# Fitting a nanobody to a thioredoxin family protein

A negatively charged glutamate sits on a helix of the target, a thioredoxin family protein from Actinomycetes. A nanobody is modelled against this helix and a nearby strand. All structures and binding effects here come from computation rather than measurement.

Target: MDVEVRYIQGCPSVTVTRERLALALDAVGHPDTDVRLRLVRSVEEAQELGFVGSPTVLVDGTDLFATTEAAIGLSCRLYRDGAAVSGSPSVEQLTDALAERLRTG

Starting binder: EVQLVESGGGVVQPGGSLRLSCAASGFTLGDYDTAWYRQAAGIERELIASIVNGRTKMYVDSVKGRFTISRDNSENTMYLQMNSLRAEDTGLYYCARSRFGPLDPEYWGQGTLVTVSS

Backbone model:
Amino acid sequence: MDVEVRYIQGCPSVTVTRERLALALDAVGHPDTDVRLRLVRSVEEAQELGFVGSPTVLVDGTDLFATTEAAIGLSCRLYRDGAAVSGSPSVEQLTDALAERLRTG
Amino acid sequence: EVQLVESGGGVVQPGGSLRLSCAASGFTLGDYDTAWYRQAAGIERELIASIVNGRTKMYVDSVKGRFTISRDNSENTMYLQMNSLRAEDTGLYYCARSRFGPLDPEYWGQGTLVTVSS
Repeated sequence: MDVEVRYIQGCPSVTVTRERLALALDAVGHPDTDVRLRLVRSVEEAQELGFVGSPTVLVDGTDLFATTEAAIGLSCRLYRDGAAVSGSPSVEQLTDALAERLRTG
Repeated sequence: EVQLVESGGGVVQPGGSLRLSCAASGFTLGDYDTAWYRQAAGIERELIASIVNGRTKMYVDSVKGRFTISRDNSENTMYLQMNSLRAEDTGLYYCARSRFGPLDPEYWGQGTLVTVSS
């Protein structure tokens, strides 16, 4: 399982997402999975990568929270949890999404 | 007194290897998020590798697969194994301790110099 976080400077939720991702990996029985971090530096790089905002978590090259409404760009991404909106997925959202990906792999 | 002391830097040819050490005193390494940073001339310090929640290893893309962060809790020492070194890896390498996450280190070592030159 290849786990990557893509981000830009200046999004305050990136630190929280890294911590939550570490907890979620432990919760799904993969606590020793190494995480790749990628700083997206330009609009050109964002276009090349299909980057839809910071942070984005990928598993095996696929956005864990893919959506049809995302715009490519150097912006801070928003995540929905019911009515709430946050700059980071919750630990529960990350855990559930990882578990689903592991089930289909 | 909290202290972090880096060692193991030196001059190495491209393609070579070095192992850096960070000896910690005044705290238990395993109780904190810890990281390696590097600083090239004229550039801000950049995060290159970290251990988060005492277990999860995170690497920037430019070093993943070449560098390995590790910790020996019995010796209270963190390591960075650097393989396949490139000229752009030249810089001053710091270990750091953060309260939560690697973005806001509260304590730094003095650094150890790595020069990759033919």

Numbering is sequential along each chain, without an antibody scheme, and all mutations are in the binder. Initially, its CDR2 touches the helix carrying that glutamate, Glu19, and pairs with the target's strand at Val35 and Leu37.

## Candidate 1

Problem: Hypothetically, would Met58Val make binding worse or better?

Solution: Far worse, by prediction. Met58 in CDR2 rests against target Arg18, Val35 and Leu37, whereas the valine variant finds no reliable placement. A short, branched side chain probably cannot span helix and strand.

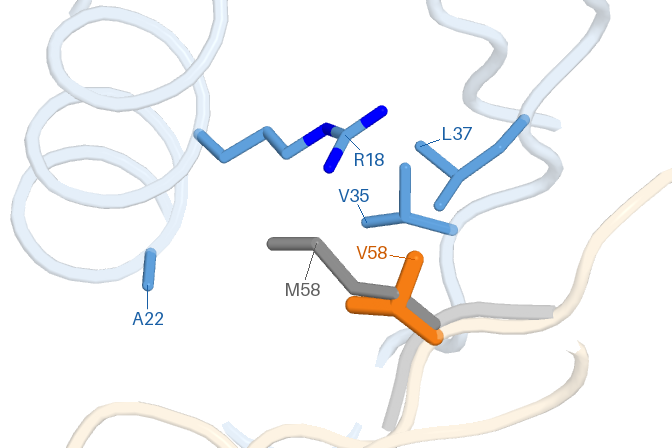
Met58Val is overlaid on the earlier pose, with the old side chain gray, the new orange, and target Arg18, Ala22, Val35 and Leu37 blue. These views use one predicted model apiece and draw its polar contacts as dashes; only those that persist from model to model count as bonds in the text.

## Candidate 2

Problem: Does the modelled Val52Leu + Glu106Asp variant hold the target more tightly?

Solution: Seemingly yes; its predicted grip tightens, and both mutations carry forward. In CDR2, Val52 touches target Glu19 and Ala22, while the longer leucine reaches Arg18 and Glu19. Binder Thr56 gains a hydrogen bond to the backbone of target Pro31. CDR3 position 106 makes no lasting contact either way, but neither mutation is tested alone.

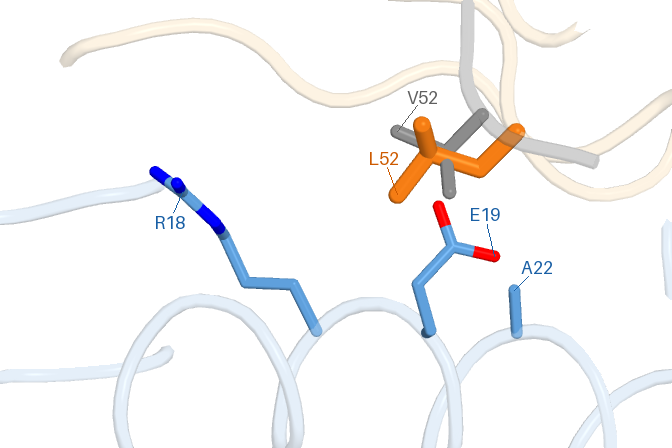
Val52Leu appears beside target Arg18, Glu19 and Ala22.

## Candidate 3

Problem: Explain what Lys57His does to predicted binding.

Solution: It severely impairs computed binding. Lys57 in CDR2 shares a backbone hydrogen bond with target Val35, and the histidine variant cannot be placed with confidence. Histidine has the same backbone groups, so that contact alone does not explain the loss.

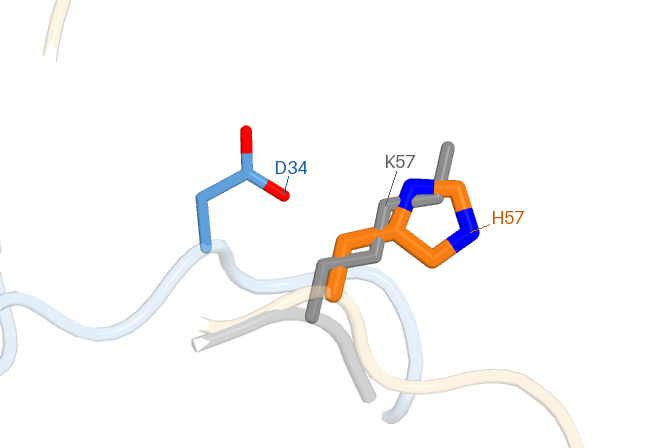
Lys57His is overlaid on the earlier pose near target Asp34.

## Candidate 4

Problem: Should Asp33Lys + Asn53Leu go into affinity maturation?

Solution: No; the pair is predicted to undermine binding badly. Asp33 in CDR1 lies near the like charge of target Glu19, and Asn53 in CDR2 touches target Leu23. An opposite charge and a hydrophobic partner look suitable, yet no convincing complex emerges, and either mutation could be responsible.

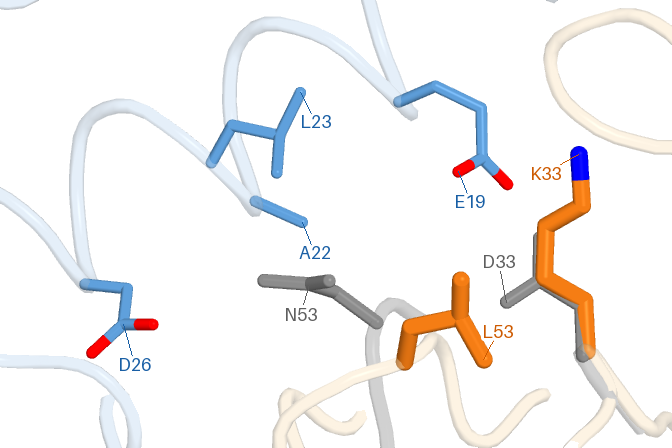
Asp33Lys + Asn53Leu is overlaid on the earlier pose near target Glu19, Ala22, Leu23 and Asp26.

## Candidate 5

Problem: Would Asn53Met + Thr56Met be expected to bind more weakly than the best design so far, or more strongly?

Solution: Much more weakly, the prediction suggests. Beforehand, binder Asn53 meets target Leu23, while Thr56 touches target Ala22 and bonds to Pro31. Afterwards the placement is uncertain, perhaps because two long side chains crowd CDR2.

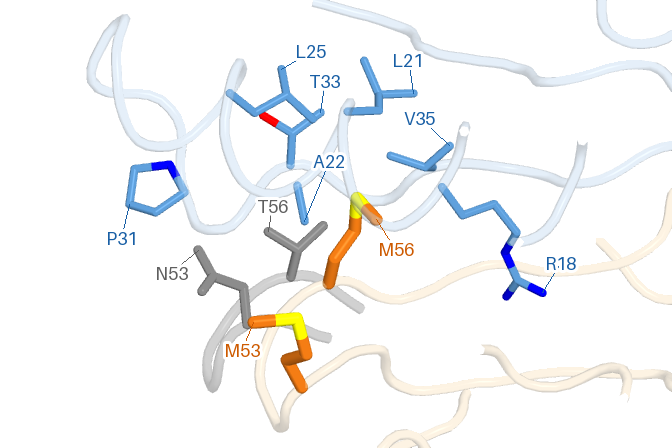
Asn53Met + Thr56Met appears with target residues including Ala22, Leu25 and Pro31.

## Candidate 6

Problem: Hypothetically, would Asp33Gly worsen binding or improve it?

Solution: Predicted binding is far worse. Glycine removes the negative charge near target Glu19 but makes no lasting contact. Relieving repulsion seems insufficient, and losing the side chain may loosen CDR1.

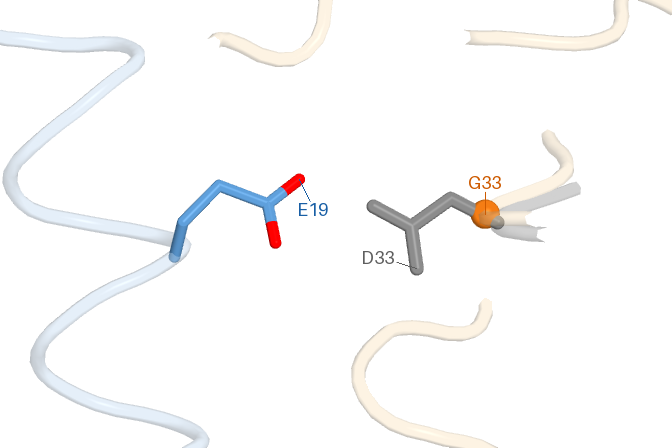
Asp33Gly appears with target Glu19.

## Candidate 7

Problem: Does the modelled Leu52Tyr + Tyr59Lys variant grip more tightly?

Solution: Seemingly not; its computed grip loosens sharply. Binder Leu52 lies against target Arg18 and Glu19. Tyr59, also in CDR2, rests on target Asp34 and makes backbone hydrogen bonds with Val35 and Leu37. The variant has no dependable pose, possibly through added bulk at 52, the missing ring at 59, or both.

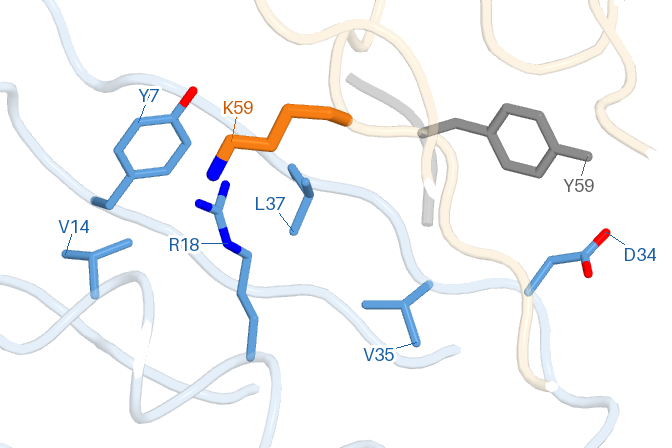
Tyr59Lys is overlaid on the earlier pose near target Asp34, Val35 and Leu37.

## Candidate 8

Problem: Explain how Asp33Arg affects predicted binding.

Solution: It greatly impairs modelled binding. Arginine could turn repulsion from target Glu19 into attraction, but the binder no longer docks convincingly. The long side chain may not fit here.

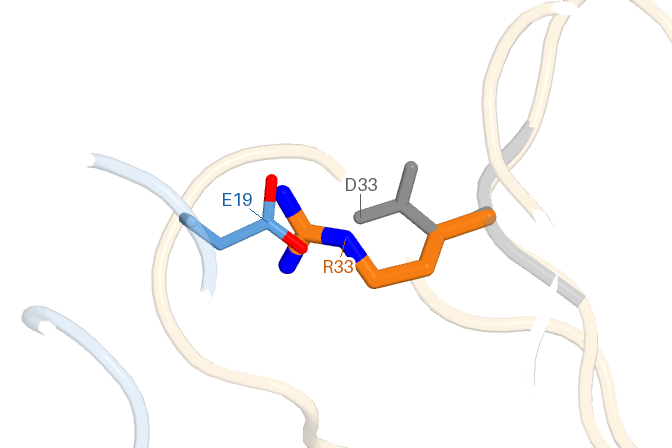
Asp33Arg is overlaid on the earlier pose near target Glu19.

## Candidate 9

Problem: Should Asp33Asn go into affinity maturation?

Solution: Yes; it is predicted to boost binding and carries forward. Asparagine only grazes target Glu19, but sheds aspartate's charge while keeping its size and polarity. Given the glycine and arginine results, that combination probably matters.

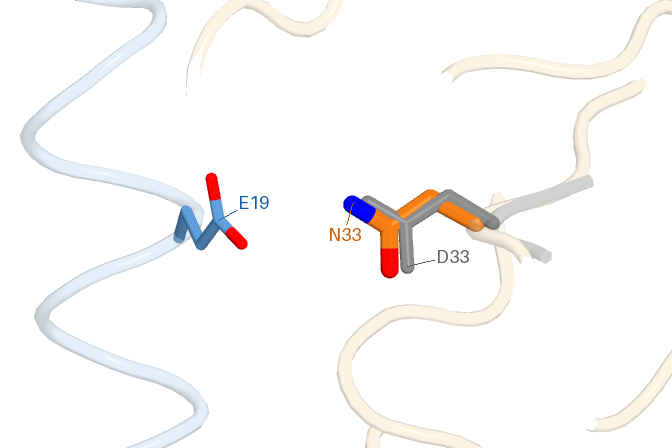
Asp33Asn appears with target Glu19.

## Candidate 10

Problem: Would Asn53Val + Tyr59Glu give weaker or stronger predicted binding than the best design so far?

Solution: Far weaker binding is expected. Binder Asn53 now hydrogen-bonds to target Asp26 besides touching Leu23, and Tyr59 lies against target Asp34. The variant lacks a credible placement. Valine cannot make that side-chain bond and glutamate may repel Asp34, but their effects are not separated.

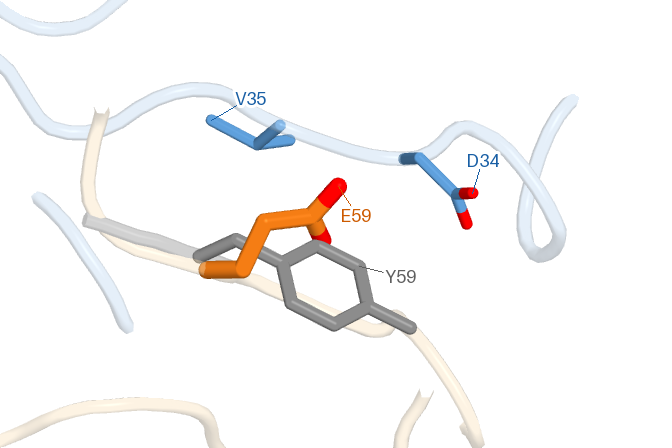
Tyr59Glu is overlaid on the earlier pose near target Asp34 and Val35.

## Candidate 11

Problem: Hypothetically, would Asn53Ala make this a worse binder or a better one?

Solution: Worse, by prediction. Alanine touches target Ala22 and Leu23 but gives up the hydrogen bond to Asp26, while binder Leu52 loses its current contact with target Ala22. Both losses may contribute in this setting.

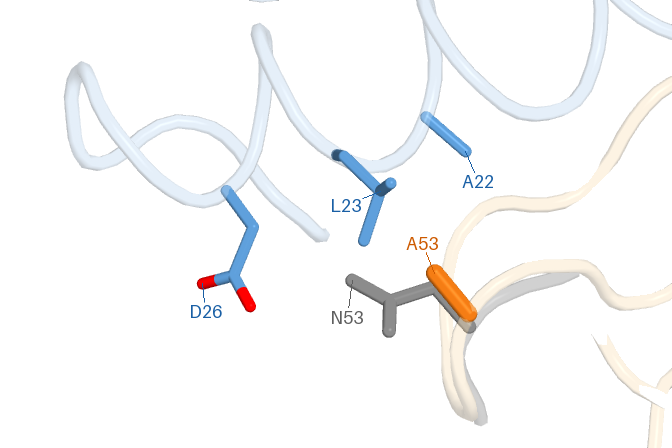
Asn53Ala appears beside target Ala22, Leu23 and Asp26.

## Candidate 12

Problem: Does the modelled Leu52Val + Asn53Ala variant hold on more tightly?

Solution: Seemingly not; its predicted grip stays similar, and the pair is not kept. Binder position 52 trades target Arg18 for Glu19 and retains Ala22, while Ala53 touches only target Leu23. Binder Thr56 loses a bond to target Pro31, and framework Asp61 loses contact with target Arg38. Valine nevertheless offsets the cost of Asn53Ala alone, suggesting that these neighbors influence each other.

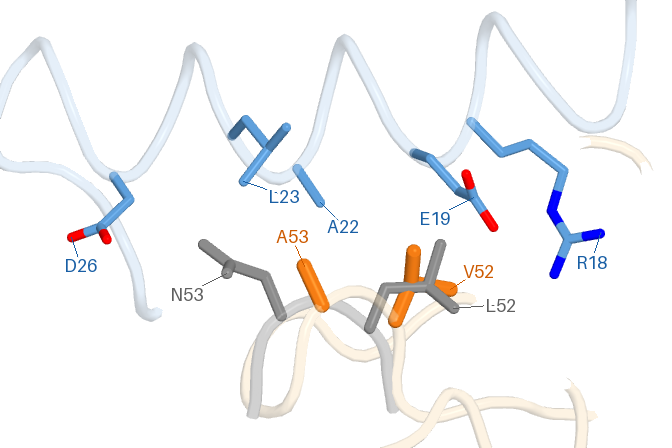
Leu52Val + Asn53Ala appears with target Arg18, Glu19, Ala22, Leu23 and Asp26.

## Candidate 13

Problem: Explain what Leu103Gln does to predicted binding.

Solution: It leaves computed binding about unchanged and is not adopted. Leu103 in CDR3 leans on target Thr15, Arg18 and Glu19, whereas glutamine makes no persistent contact. That packing apparently contributes little.

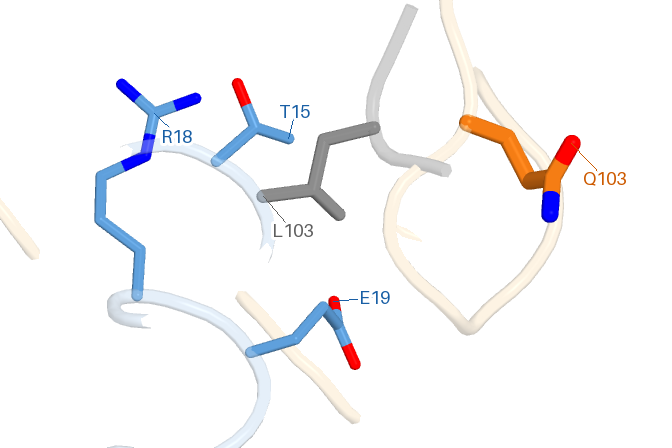
Leu103Gln appears with target Thr15, Arg18 and Glu19.

## Candidate 14

Problem: Does Met58Leu belong in affinity maturation?

Solution: No; it is expected to undermine binding severely. Leucine still touches target Arg18, Val35 and Leu37, and the binder's framework Lys64 even ceases to sit near the like charge of target Arg36. These contacts do not explain the drop, though methionine's flexible, unbranched shape may matter.

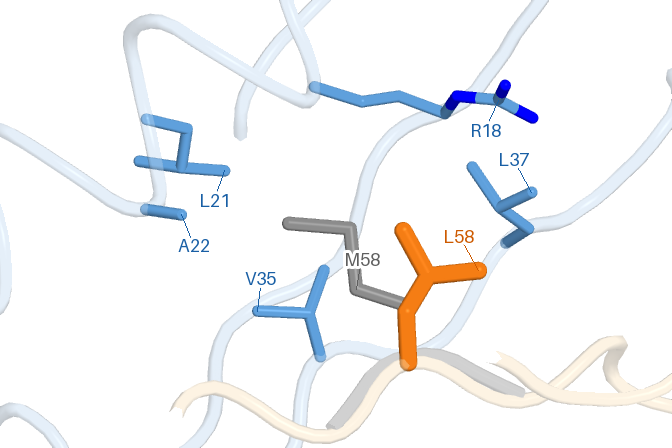
Met58Leu appears among target Arg18, Leu21, Ala22, Val35 and Leu37.

## Candidate 15

Problem: Would Asn33Ile + Asn53Ser be expected to bind more weakly or more strongly than the best design so far?

Solution: Much more weakly, as modelled. Binder Asn33 brushes target Glu19 and Asn53 engages target Leu23 and Asp26, but the variant has no trustworthy pose. Isoleucine may suit the charged neighbor poorly, or serine may be too short; neither is tested alone.

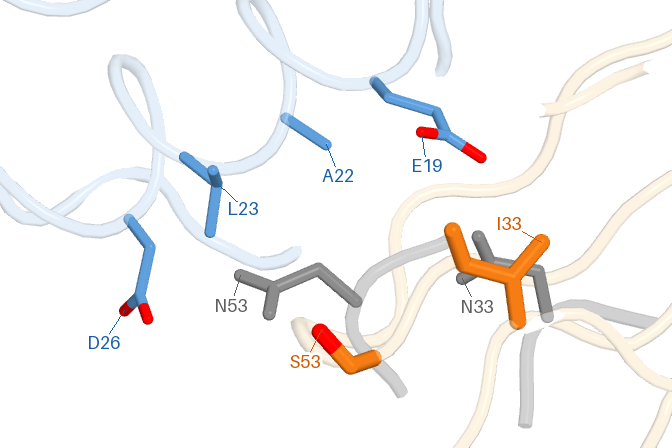
Asn33Ile + Asn53Ser appears with target Glu19, Ala22, Leu23 and Asp26.

## Candidate 16

Problem: Hypothetically, would Asn53Tyr + Met58Tyr make binding worse or better?

Solution: Far worse, according to the prediction. Binder Asn53 meets target Leu23 and Asp26, while Met58 nestles among target Arg18, Val35 and Leu37. With two tyrosines the docking is unreliable, perhaps because one or both rings are too bulky.

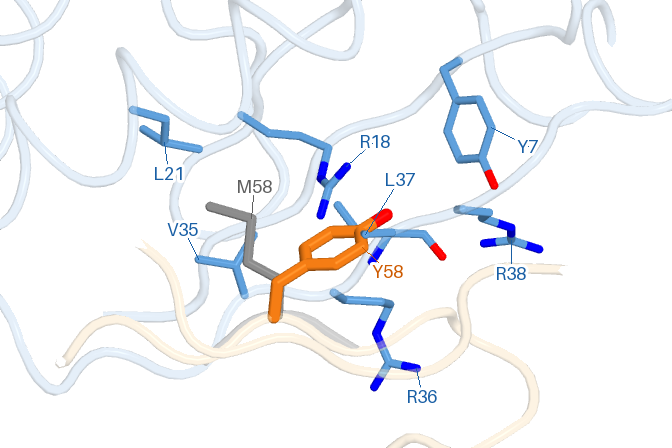
Met58Tyr is overlaid on the earlier pose near target Arg18, Val35 and Leu37.

## Candidate 17

Problem: Does the modelled Thr56Val + Pro102Gly variant hold the target more tightly?

Solution: Seemingly yes; predicted binding improves, and both mutations carry forward. Valine gives up Thr56's hydrogen bonds to target Pro31 but sits against Ala22, Leu25 and Pro31, a nonpolar patch that plausibly suits it. In CDR3, Pro102 grazes target Glu19, and glycine brushes Thr15 too.

Elsewhere, binder Arg55 switches its salt bridge from target Asp32 to Asp26, and target Ala22 contacts binder Met58 in place of Leu52. Neither mutation can take sole credit.

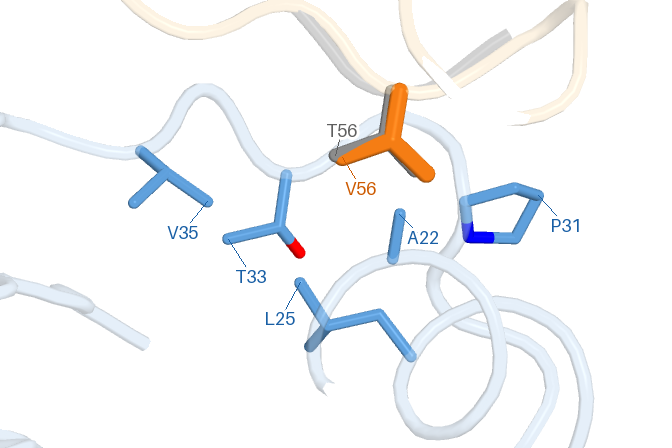
Thr56Val appears with target Ala22, Leu25, Pro31, Thr33 and Val35.

## Candidate 18

Problem: Explain how Tyr59Leu affects predicted binding.

Solution: It sharply impairs computed binding. Tyrosine rests on target Asp34 while its backbone pairs with Val35 and Leu37, and leucine leaves the placement in doubt. The flat ring may support this strand pairing.

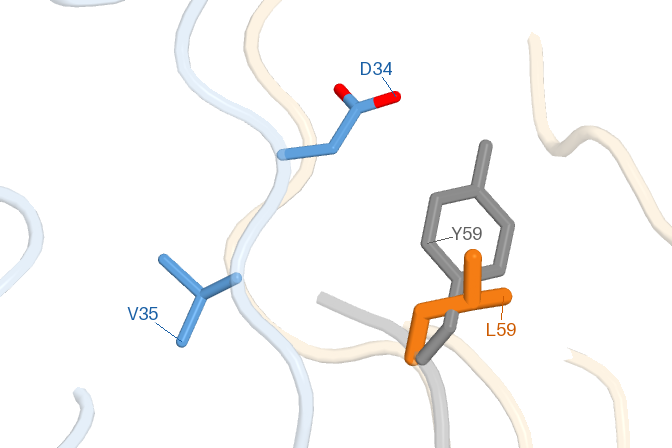
Tyr59Leu is overlaid on the earlier pose near target Asp34 and Val35.

## What the target wants

The best design overall is candidate 17, carrying Asp33Asn + Val52Leu + Thr56Val + Pro102Gly + Glu106Asp. It is predicted to bind far better than the start, with a confidently modelled interface.

Final binder: EVQLVESGGGVVQPGGSLRLSCAASGFTLGDYNTAWYRQAAGIERELIASILNGRVKMYVDSVKGRFTISRDNSENTMYLQMNSLRAEDTGLYYCARSRFGGLDPDYWGQGTLVTVSS

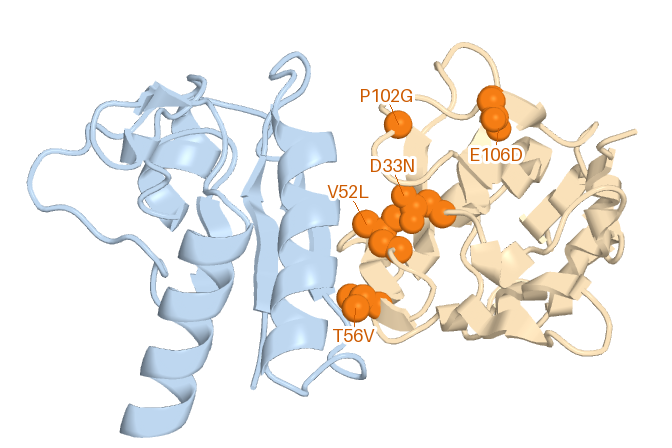
The whole final complex shows the target pale blue, the binder pale orange, and side chains that differ from the start as orange spheres.

The predictions favor a binder whose Lys57, Tyr59 and Asp61 pair backbone to backbone with target Val35 and Leu37, with Asp61 adding a salt bridge to target Arg36. Along this binder stretch, they prefer lysine over histidine at 57, flexible methionine at 58 and tyrosine's ring at 59.

Facing the helix, they favor a small, neutral amide at binder position 33, which in the final model hydrogen-bonds to target Glu19, as does the backbone of binder Gly101. Modest hydrophobic side chains suit binder positions 52 and 56, asparagine suits 53 when leucine precedes it, and Arg55 complements target Asp26.

The predictions argue against valine or leucine at binder position 58, leucine at 59, and glycine or a charge at 33, even one that looks complementary to the target's glutamate.